A tryptophan in a loop of the target, a YcfA-like protein from Planctomycetia, was the most distinctive residue of the site. Acidic residues and a proline lay close to it, with a helix and strands nearby. The binder was a nanobody (VHH), and both chains are numbered sequentially here, without an antibody numbering scheme. Every structure and every effect on binding came from a computational prediction, and none was measured.

Target sequence: MRDLRKILSRFDCWEDPSRGKGSHTVFFREIDGSVFSYPVPTSSHDVCSVYVTGIRKRFNLAPRDGVTDQQFYDD

Starting nanobody: QVQLVESGGGLVQAGGSLRLSCAASGSISSLKVMGWYRQAPGKERELVAAIVLRRGSAYYADSVKGRFTISRDNAKNTVYLQMNSLKPEDTAVYYCAAWDRRLLEYYWGQGTQVTVSS

Co-folded model of the target and the binder:
Amino acid sequence: MRDLRKILSRFDCWEDPSRGKGSHTVFFREIDGSVFSYPVPTSSHDVCSVYVTGIRKRFNLAPRDGVTDQQFYDD
Amino acid sequence: QVQLVESGGGLVQAGGSLRLSCAASGSISSLKVMGWYRQAPGKERELVAAIVLRRGSAYYADSVKGRFTISRDNAKNTVYLQMNSLKPEDTAVYYCAAWDRRLLEYYWGQGTQVTVSS
């Protein structure tokens, strides 16, 4: 989770401050004038790859969107 | 360093309207997003609406979509929440919140009570 927050901050994302109250932390990104959201389980030290793949797809940060793994993970 | 001051809360009958205001002051240059959260007794604080300050893009919780409108006046560093078609379940303390992109943290207002009578 901490690493994912650091990565997403480089892509102008933010998160719901209600962290730790529910089962999921919600991240947001503005894309072309619209705000998108994606929930990730709150308690994970290491975020499961399915959630990383899902958030990359939702936020247009996937390889097919022109964001390579090196660009995404390189802080 | 950032102060958020809410106003506009009060008592209103179901079906009525209220407009909340939140004025930001202090070191506000790194604020990215402002919005409104609410907390009813015994419940978690939940997001109601948020607005991206630079572009005006808005997000709404499903429970308020179509009834509430968030807007901004960047000249006054103020965000507004127009609340229409109010329901008793909208009764809560409404908190203004602002996301600081430099600190990666939220600033919070003191909260304003909204009470919707049936």
């Amino acid at each position: 989770m901490r690493d994912l927050r650091k990565i997403l901050s480089r892509f102008d994302c933010w998160e719901d401050p209600s962290r730790g109250k529910g089962s999921h932390t919600v991240f947001f990104r503005e894309i072309d004038g619209s705000v998108f959201s994606y929930p990730v389980p709150t308690s994970s030290h290491d975020v499961c790859s399915v959630y990383v793949t899902g958030i990359r797809k939702r936020f247009n940060l996937a390889p097919r969107d022109g964001v390579t793994d090196q660009q995404f993970y390189d802080d | 360093q950032v102060q958020l001051v809410e106003s506009g809360g009060g008592l209103v009958q179901a079906g009525g309207s209220l407009r909340l205001s939140c004025a930001a002051s202090g070191s506000i240059s790194s604020l990215k997003v402002m919005g409104w959260y609410r907390q009813a007794p015994g419940k978690e604080r939940e997001l109601v609406a948020a607005i991206v300050l630079r572009r005006g893009s808005a997000y709404y919780a499903d429970s308020v979509k179509g009834r509430f409108t968030i807007s901004r006046d960047n000249a006054k560093n103020t965000v507004y929440l127009q609340m229409n078609s109010l329901k008793p379940e909208d009764t809560a303390v409404y908190y203004c919140a602002a996301w600081d992109r430099r600190l990666l943290e939220y600033y919070w207002g003191q909260g304003t009570q909204v009470t919707v009578s049936s």

In the starting model, the binder's K32, V33, V52 and W99 gathered around that tryptophan, W14. The binder's Y37, Y106 and W108 met the target's P17, while CDR2 reached the target's E30, G33 and V35. Each round applied substitutions to the best design so far, called the parent.

## Round 1: V33->T and V52->I

When V33->T in CDR1 and V52->I in CDR2 were applied, binding was predicted to weaken sharply, and the parent was kept. Both valines had rested against the target's W14, and V52 also met its E30. The variant could not be placed reliably. Added polarity or added bulk may have disturbed the fit around the tryptophan.

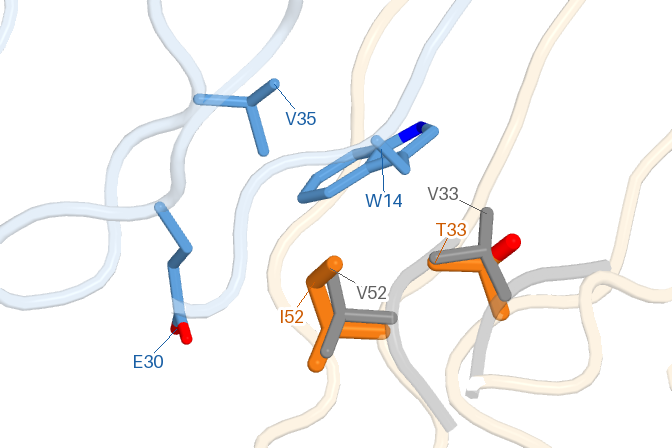
V33->T and V52->I near the target's W14, E30 and V35, with old side chains in gray, new ones in orange and target residues in blue. The close-ups each come from a single predicted structure, whose polar contacts are dashed; some don't hold up in repeat predictions, and the text doesn't count them.

## Round 2: Y59->D

For Y59->D in CDR2, predicted affinity improved, and the variant became the parent. The tyrosine had lain against the target's F28 and V35, whereas aspartate kept only V35. Elsewhere, the binder's L47 lost the target's F28, and its W99 gained the target's E15. Removing the ring may have let the nanobody settle toward the tryptophan loop.

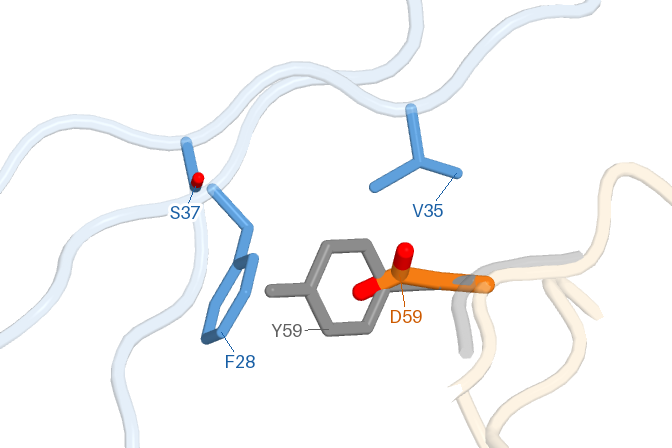
Y59->D beside the target's F28, V35 and S37.

## Round 3: V33->W and W99->A

According to the model, V33->W with W99->A in CDR3 probably lowered affinity greatly, so neither was kept. Both original residues had touched the target's W14, and no dependable arrangement emerged without them. Tryptophan could have crowded position 33, or alanine could have left a hollow at 99.

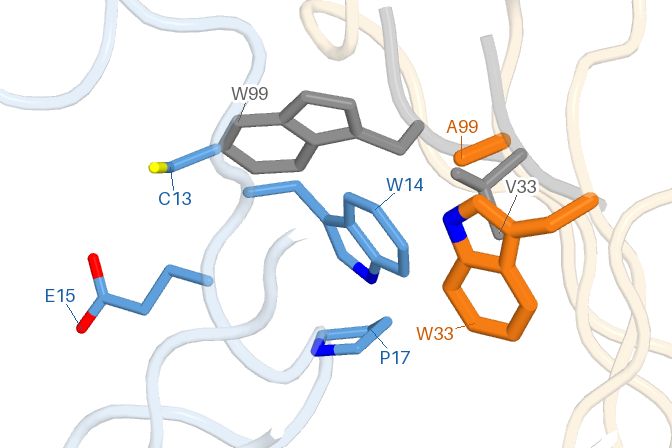
V33->W and W99->A near the target's C13, W14, E15 and P17.

## Round 4: D59->E and Y106->P

Comparing D59->E plus Y106->P with the parent, the prediction favored the parent by a wide margin. D59 had touched the target's V35. Y106, in CDR3, had hydrogen-bonded to the backbone of the target's E15 and lain against its P17. The variant's position was uncertain. Proline lacks both the hydroxyl and the aromatic face, though the longer acid may also have contributed.

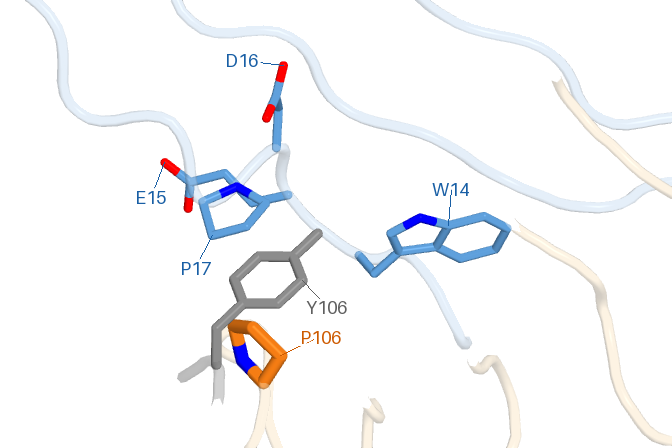
Y106->P beside the target's W14, E15, D16 and P17.

## Round 5: L104->I

As a result of L104->I in CDR3, much of the predicted affinity was lost, and leucine stayed. In the parent it touched S9 on the target's helix and hydrogen-bonded through its own backbone to the target's R5. The variant had no well-defined placement. Isoleucine is the same size but branches closer to the backbone, which may have distorted this part of the loop.

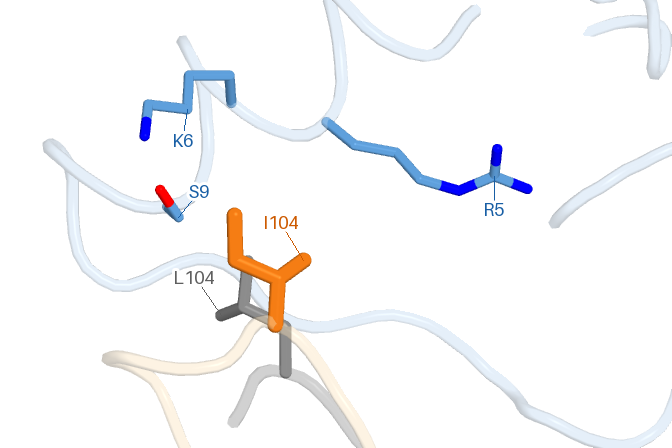
L104->I beside the target's R5, K6 and S9.

## Round 6: Y106->S

With Y106->S, the nanobody was expected to bind far less tightly, and the parent stood. The model could no longer seat it convincingly. Serine keeps a hydroxyl, but is probably too short to reach the target's E15 backbone and has no ring to lay against its P17. Made alone, this substitution pointed directly to the tyrosine's importance.

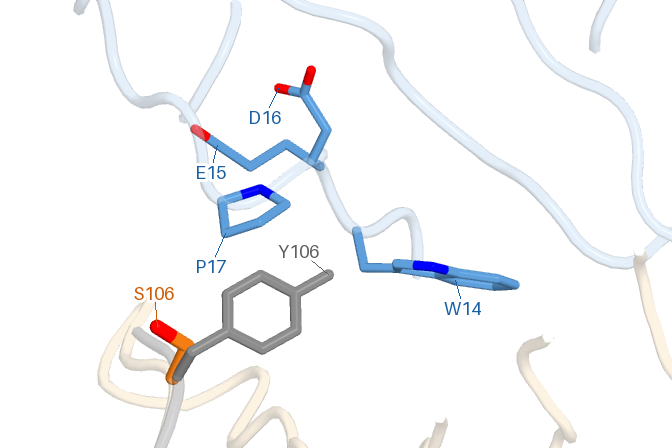
Y106->S, laid onto the parent's pose, near the target's W14, E15, D16 and P17.

## Round 7: D59->E and L104->V

When D59->E and L104->V were combined, the modelled interaction weakened greatly, and both were dropped. No trustworthy geometry replaced the parent's contacts with the target's V35, R5 and S9. Valine branches near the backbone as isoleucine does, so it may have shared that problem, but glutamate's part could not be separated.

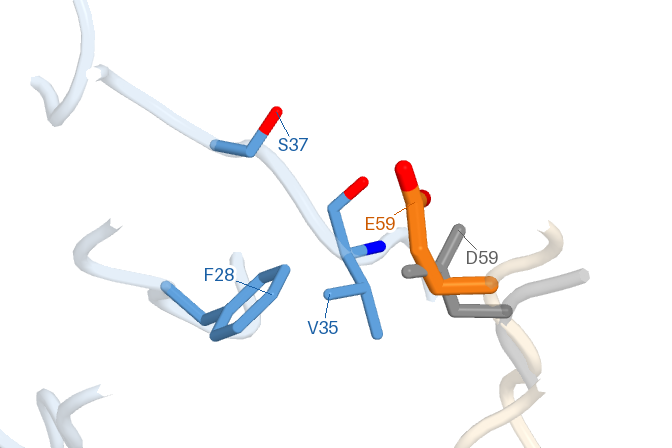
D59->E beside the target's F28, V35 and S37.

## Round 8: R54->L

For R54->L in CDR2, predicted affinity was about level with the parent, which was retained. Neither arginine nor leucine made lasting contact with the target, which probably explains why trading a charge for a hydrocarbon mattered so little.

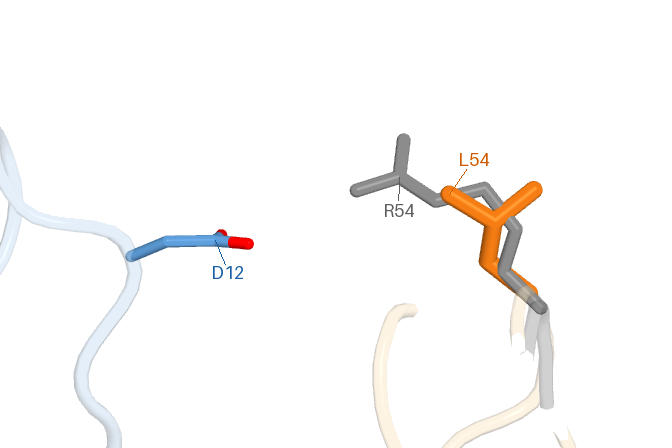
R54->L with the target's D12.

## Round 9: V33->E and Y106->S

In the model, V33->E with Y106->S cut affinity steeply, and the pair was discarded. The binding mode was unresolved. Glutamate put a charge where valine had met the target's W14, but the serine had been damaging by itself, so little could be learned about position 33.

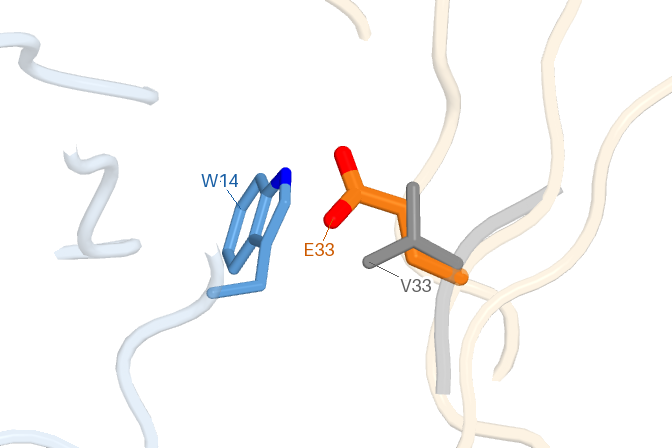
V33->E, laid onto the parent's pose, near the target's W14.

## Round 10: D59->H and Y106->N

Between the variant carrying D59->H and Y106->N and its parent, the predicted advantage lay heavily with the parent. The variant found no convincing orientation. Asparagine can donate hydrogen bonds but lacks tyrosine's reach toward the target's E15 and P17. Histidine's effect beside the target's V35 remained unknown.

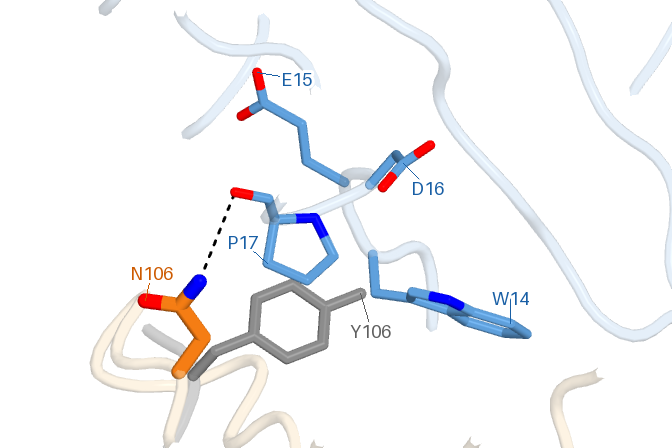
Y106->N beside the target's W14, E15, D16 and P17.

## Round 11: V33->P and Y106->S

Following V33->P and Y106->S, computed affinity fell a long way, and the parent remained. The model was unsure where the nanobody sat. Proline might have strained CDR1 beside the target's W14, although losing the tyrosine could account for the result alone.

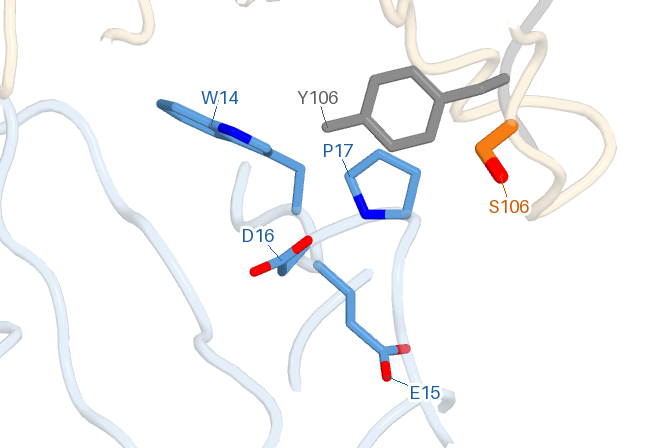
Y106->S near the target's W14, E15, D16 and P17.

## Round 12: S57->D and R101->F

With S57->D in CDR2 and R101->F in CDR3, much looser binding was expected, and neither was adopted. S57 had hydrogen-bonded to the target's E30 and the backbone of its G33, while R101 only grazed its D12. No reliable complex emerged. Aspartate would lose the serine's donor and could repel E30, and phenylalanine removed a positive charge near D12.

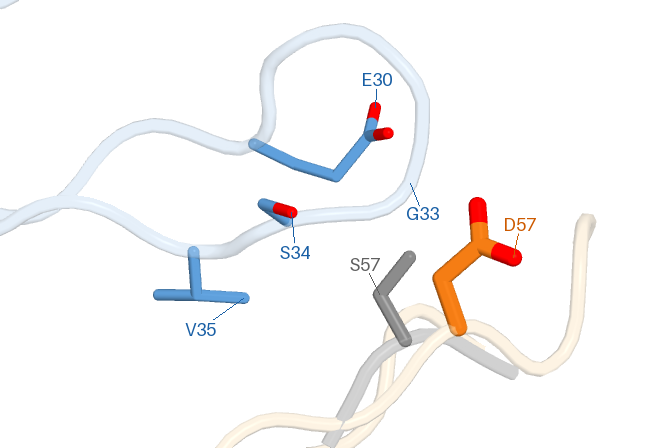
S57->D beside the target's E30, G33, S34 and V35.

## Round 13: K32->Q and E105->D

When K32->Q in CDR1 and E105->D in CDR3 were applied, binding was predicted to strengthen greatly, and this variant became the parent. K32 had touched the target's W14 and formed a salt bridge with its D12. Glutamine instead lay against D12 and hydrogen-bonded to its backbone. E105 had formed a salt bridge with the target's R19, whereas the shorter aspartate had no persistent partner.

Meanwhile, the binder's L104 came to rest against the target's R5 and K6. Giving up the charge pairs may have allowed a closer fit at the helix, but neither substitution could be credited alone.

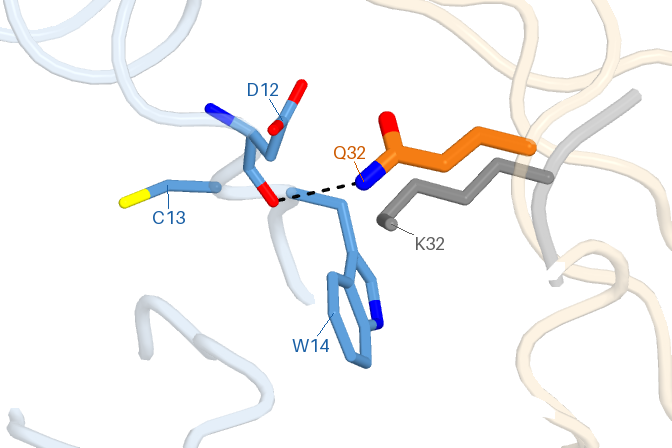
K32->Q beside the target's D12, C13 and W14.

## Round 14: W99->F

For W99->F, predicted affinity declined, so tryptophan was kept. Phenylalanine still touched the target's W14 but no longer its E15. The binder's L104 also lost its hydrogen bond to the target's R5 and its packing against R5 and K6. The larger ring system therefore seemed to help position the rest of CDR3.

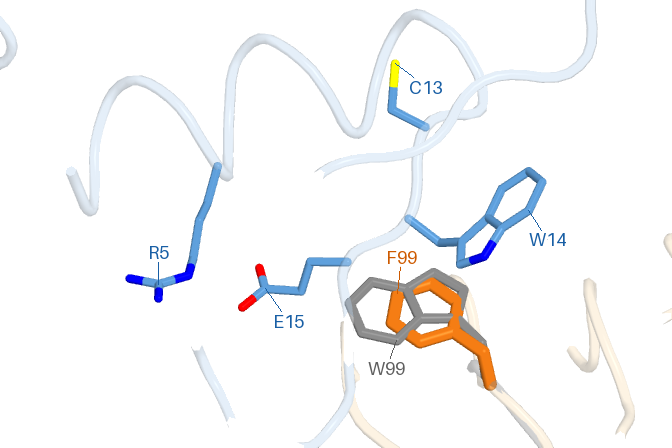
W99->F near the target's R5, C13, W14 and E15.

## Round 15: Q32->S

By the model's estimate, Q32->S left affinity about the same, and glutamine stayed. Serine gave up the packing and hydrogen bond with the target's D12 and made no regular contact in their place. Those interactions apparently contributed little.

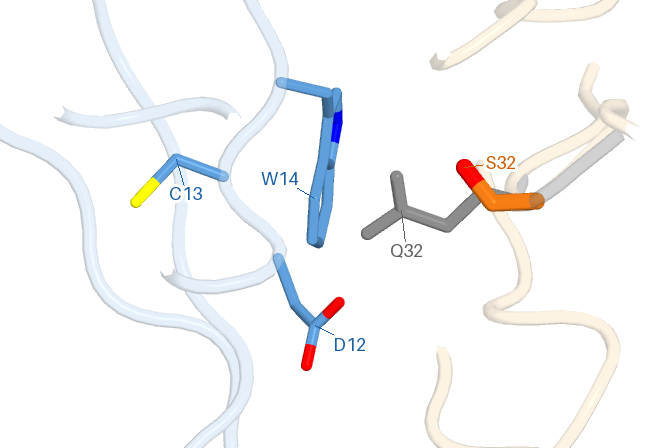
Q32->S beside the target's D12, C13 and W14.

## Round 16: V52->I and W99->R

Set against V52->I plus W99->R, the parent was far ahead in predicted binding and was retained. Both positions had bordered the target's W14, and the variant could not be oriented with confidence. A flexible, charged arginine may be a poor substitute for a broad ring, and isoleucine may have crowded the site.

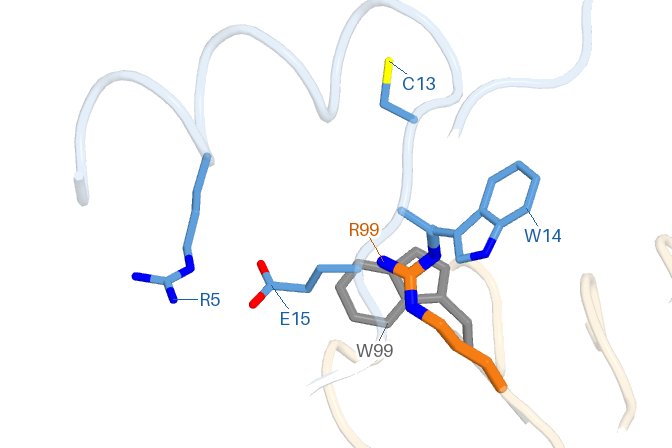
W99->R near the target's R5, C13, W14 and E15.

## Round 17: L104->I and Y106->D

As a result of L104->I and Y106->D, predicted affinity dropped sharply, and both were set aside. The parent's hold on the target's R5, K6, E15 and P17 gave way to an ill-defined complex. Isoleucine had already been costly alone, and aspartate put a short, negative side chain near the target's acidic E15 and D16.

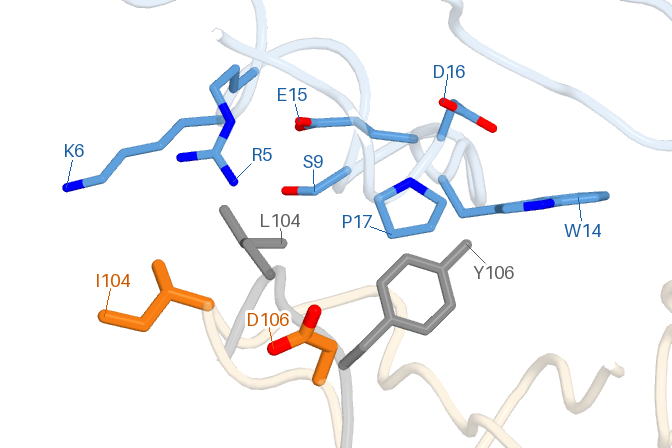
L104->I and Y106->D, laid onto the parent's pose, near the target's R5, K6, S9 and W14 through P17.

## Round 18: S57->R and Y106->F

With S57->R and Y106->F, the nanobody was expected to bind much more weakly, leaving the parent in place. No credible placement was found. Arginine could complement the target's E30 but may be too large beside its G33. Phenylalanine kept the ring yet lacked the hydroxyl for the target's E15 backbone. Either could have been responsible.

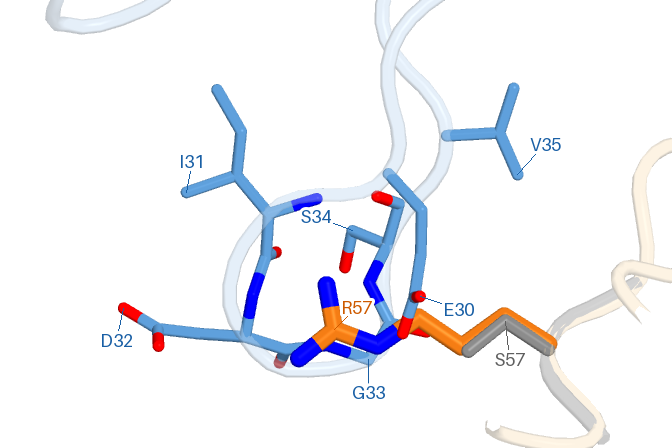
S57->R, laid onto the parent's pose, near the target's E30 through V35.

## Round 19: V52->L and Y106->H

When V52->L and Y106->H were introduced, predicted binding weakened severely, and the parent was kept. The variant's contacts could not be established. Leucine added bulk by the target's W14 and E30, while histidine offered its E15 and P17 a smaller ring with a shorter reach.

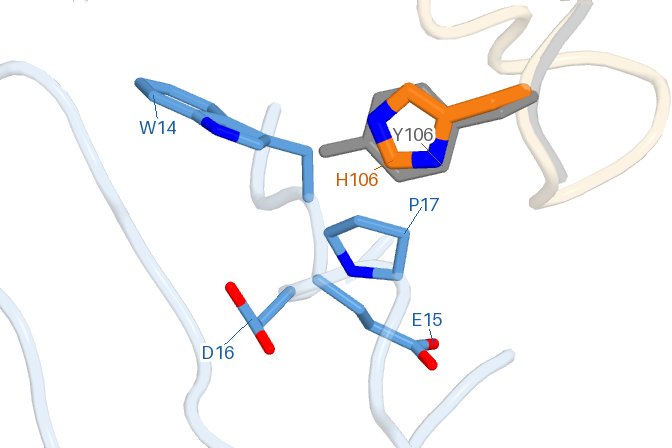
Y106->H beside the target's W14, E15, D16 and P17.

## What the predictions favored

The best design carried K32->Q, Y59->D and E105->D. It was predicted to bind far better than the starting nanobody, although its modelled interface was only moderately confident.

Final nanobody: QVQLVESGGGLVQAGGSLRLSCAASGSISSLQVMGWYRQAPGKERELVAAIVLRRGSADYADSVKGRFTISRDNAKNTVYLQMNSLKPEDTAVYYCAAWDRRLLDYYWGQGTQVTVSS

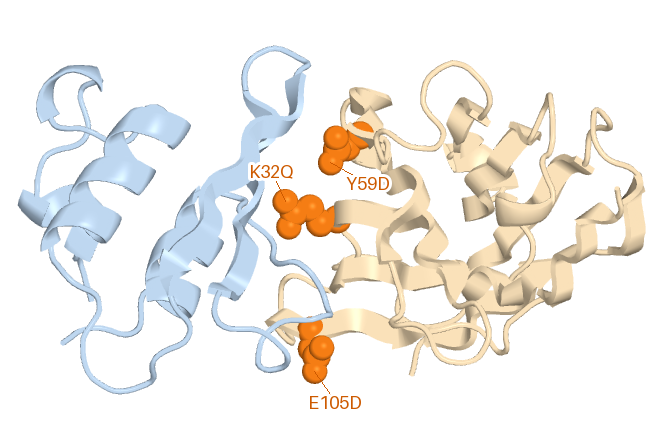
The final complex, with the target in pale blue, the binder in pale orange and side chains that differ from the start as orange spheres.

Around the target's W14, the predictions favored tryptophan at binder position 99, flanked by valines at 33 and 52, though the valines were never changed alone. The target's E15 backbone and P17 suited tyrosine at 106, with its long reach, ring and hydroxyl. The target's helix suited leucine at 104.

In CDR2, serine at 57 supplied a small hydrogen-bonding partner for the target's E30 and G33, and aspartate was preferred to tyrosine at 59. The binder's R55 and R101 formed salt bridges with the target's E30 and D12, respectively, but their separate worth was untested. The starting salt bridges from binder positions 32 and 105 appeared dispensable, and positions 32 and 54 tolerated the single changes tried.

The predictions argued most directly against shrinking the binder's W99 or Y106 and against branching near the backbone at 104. With less certainty, they also disfavored added bulk or polarity at 33, larger residues at 52, and a charged side chain at 57.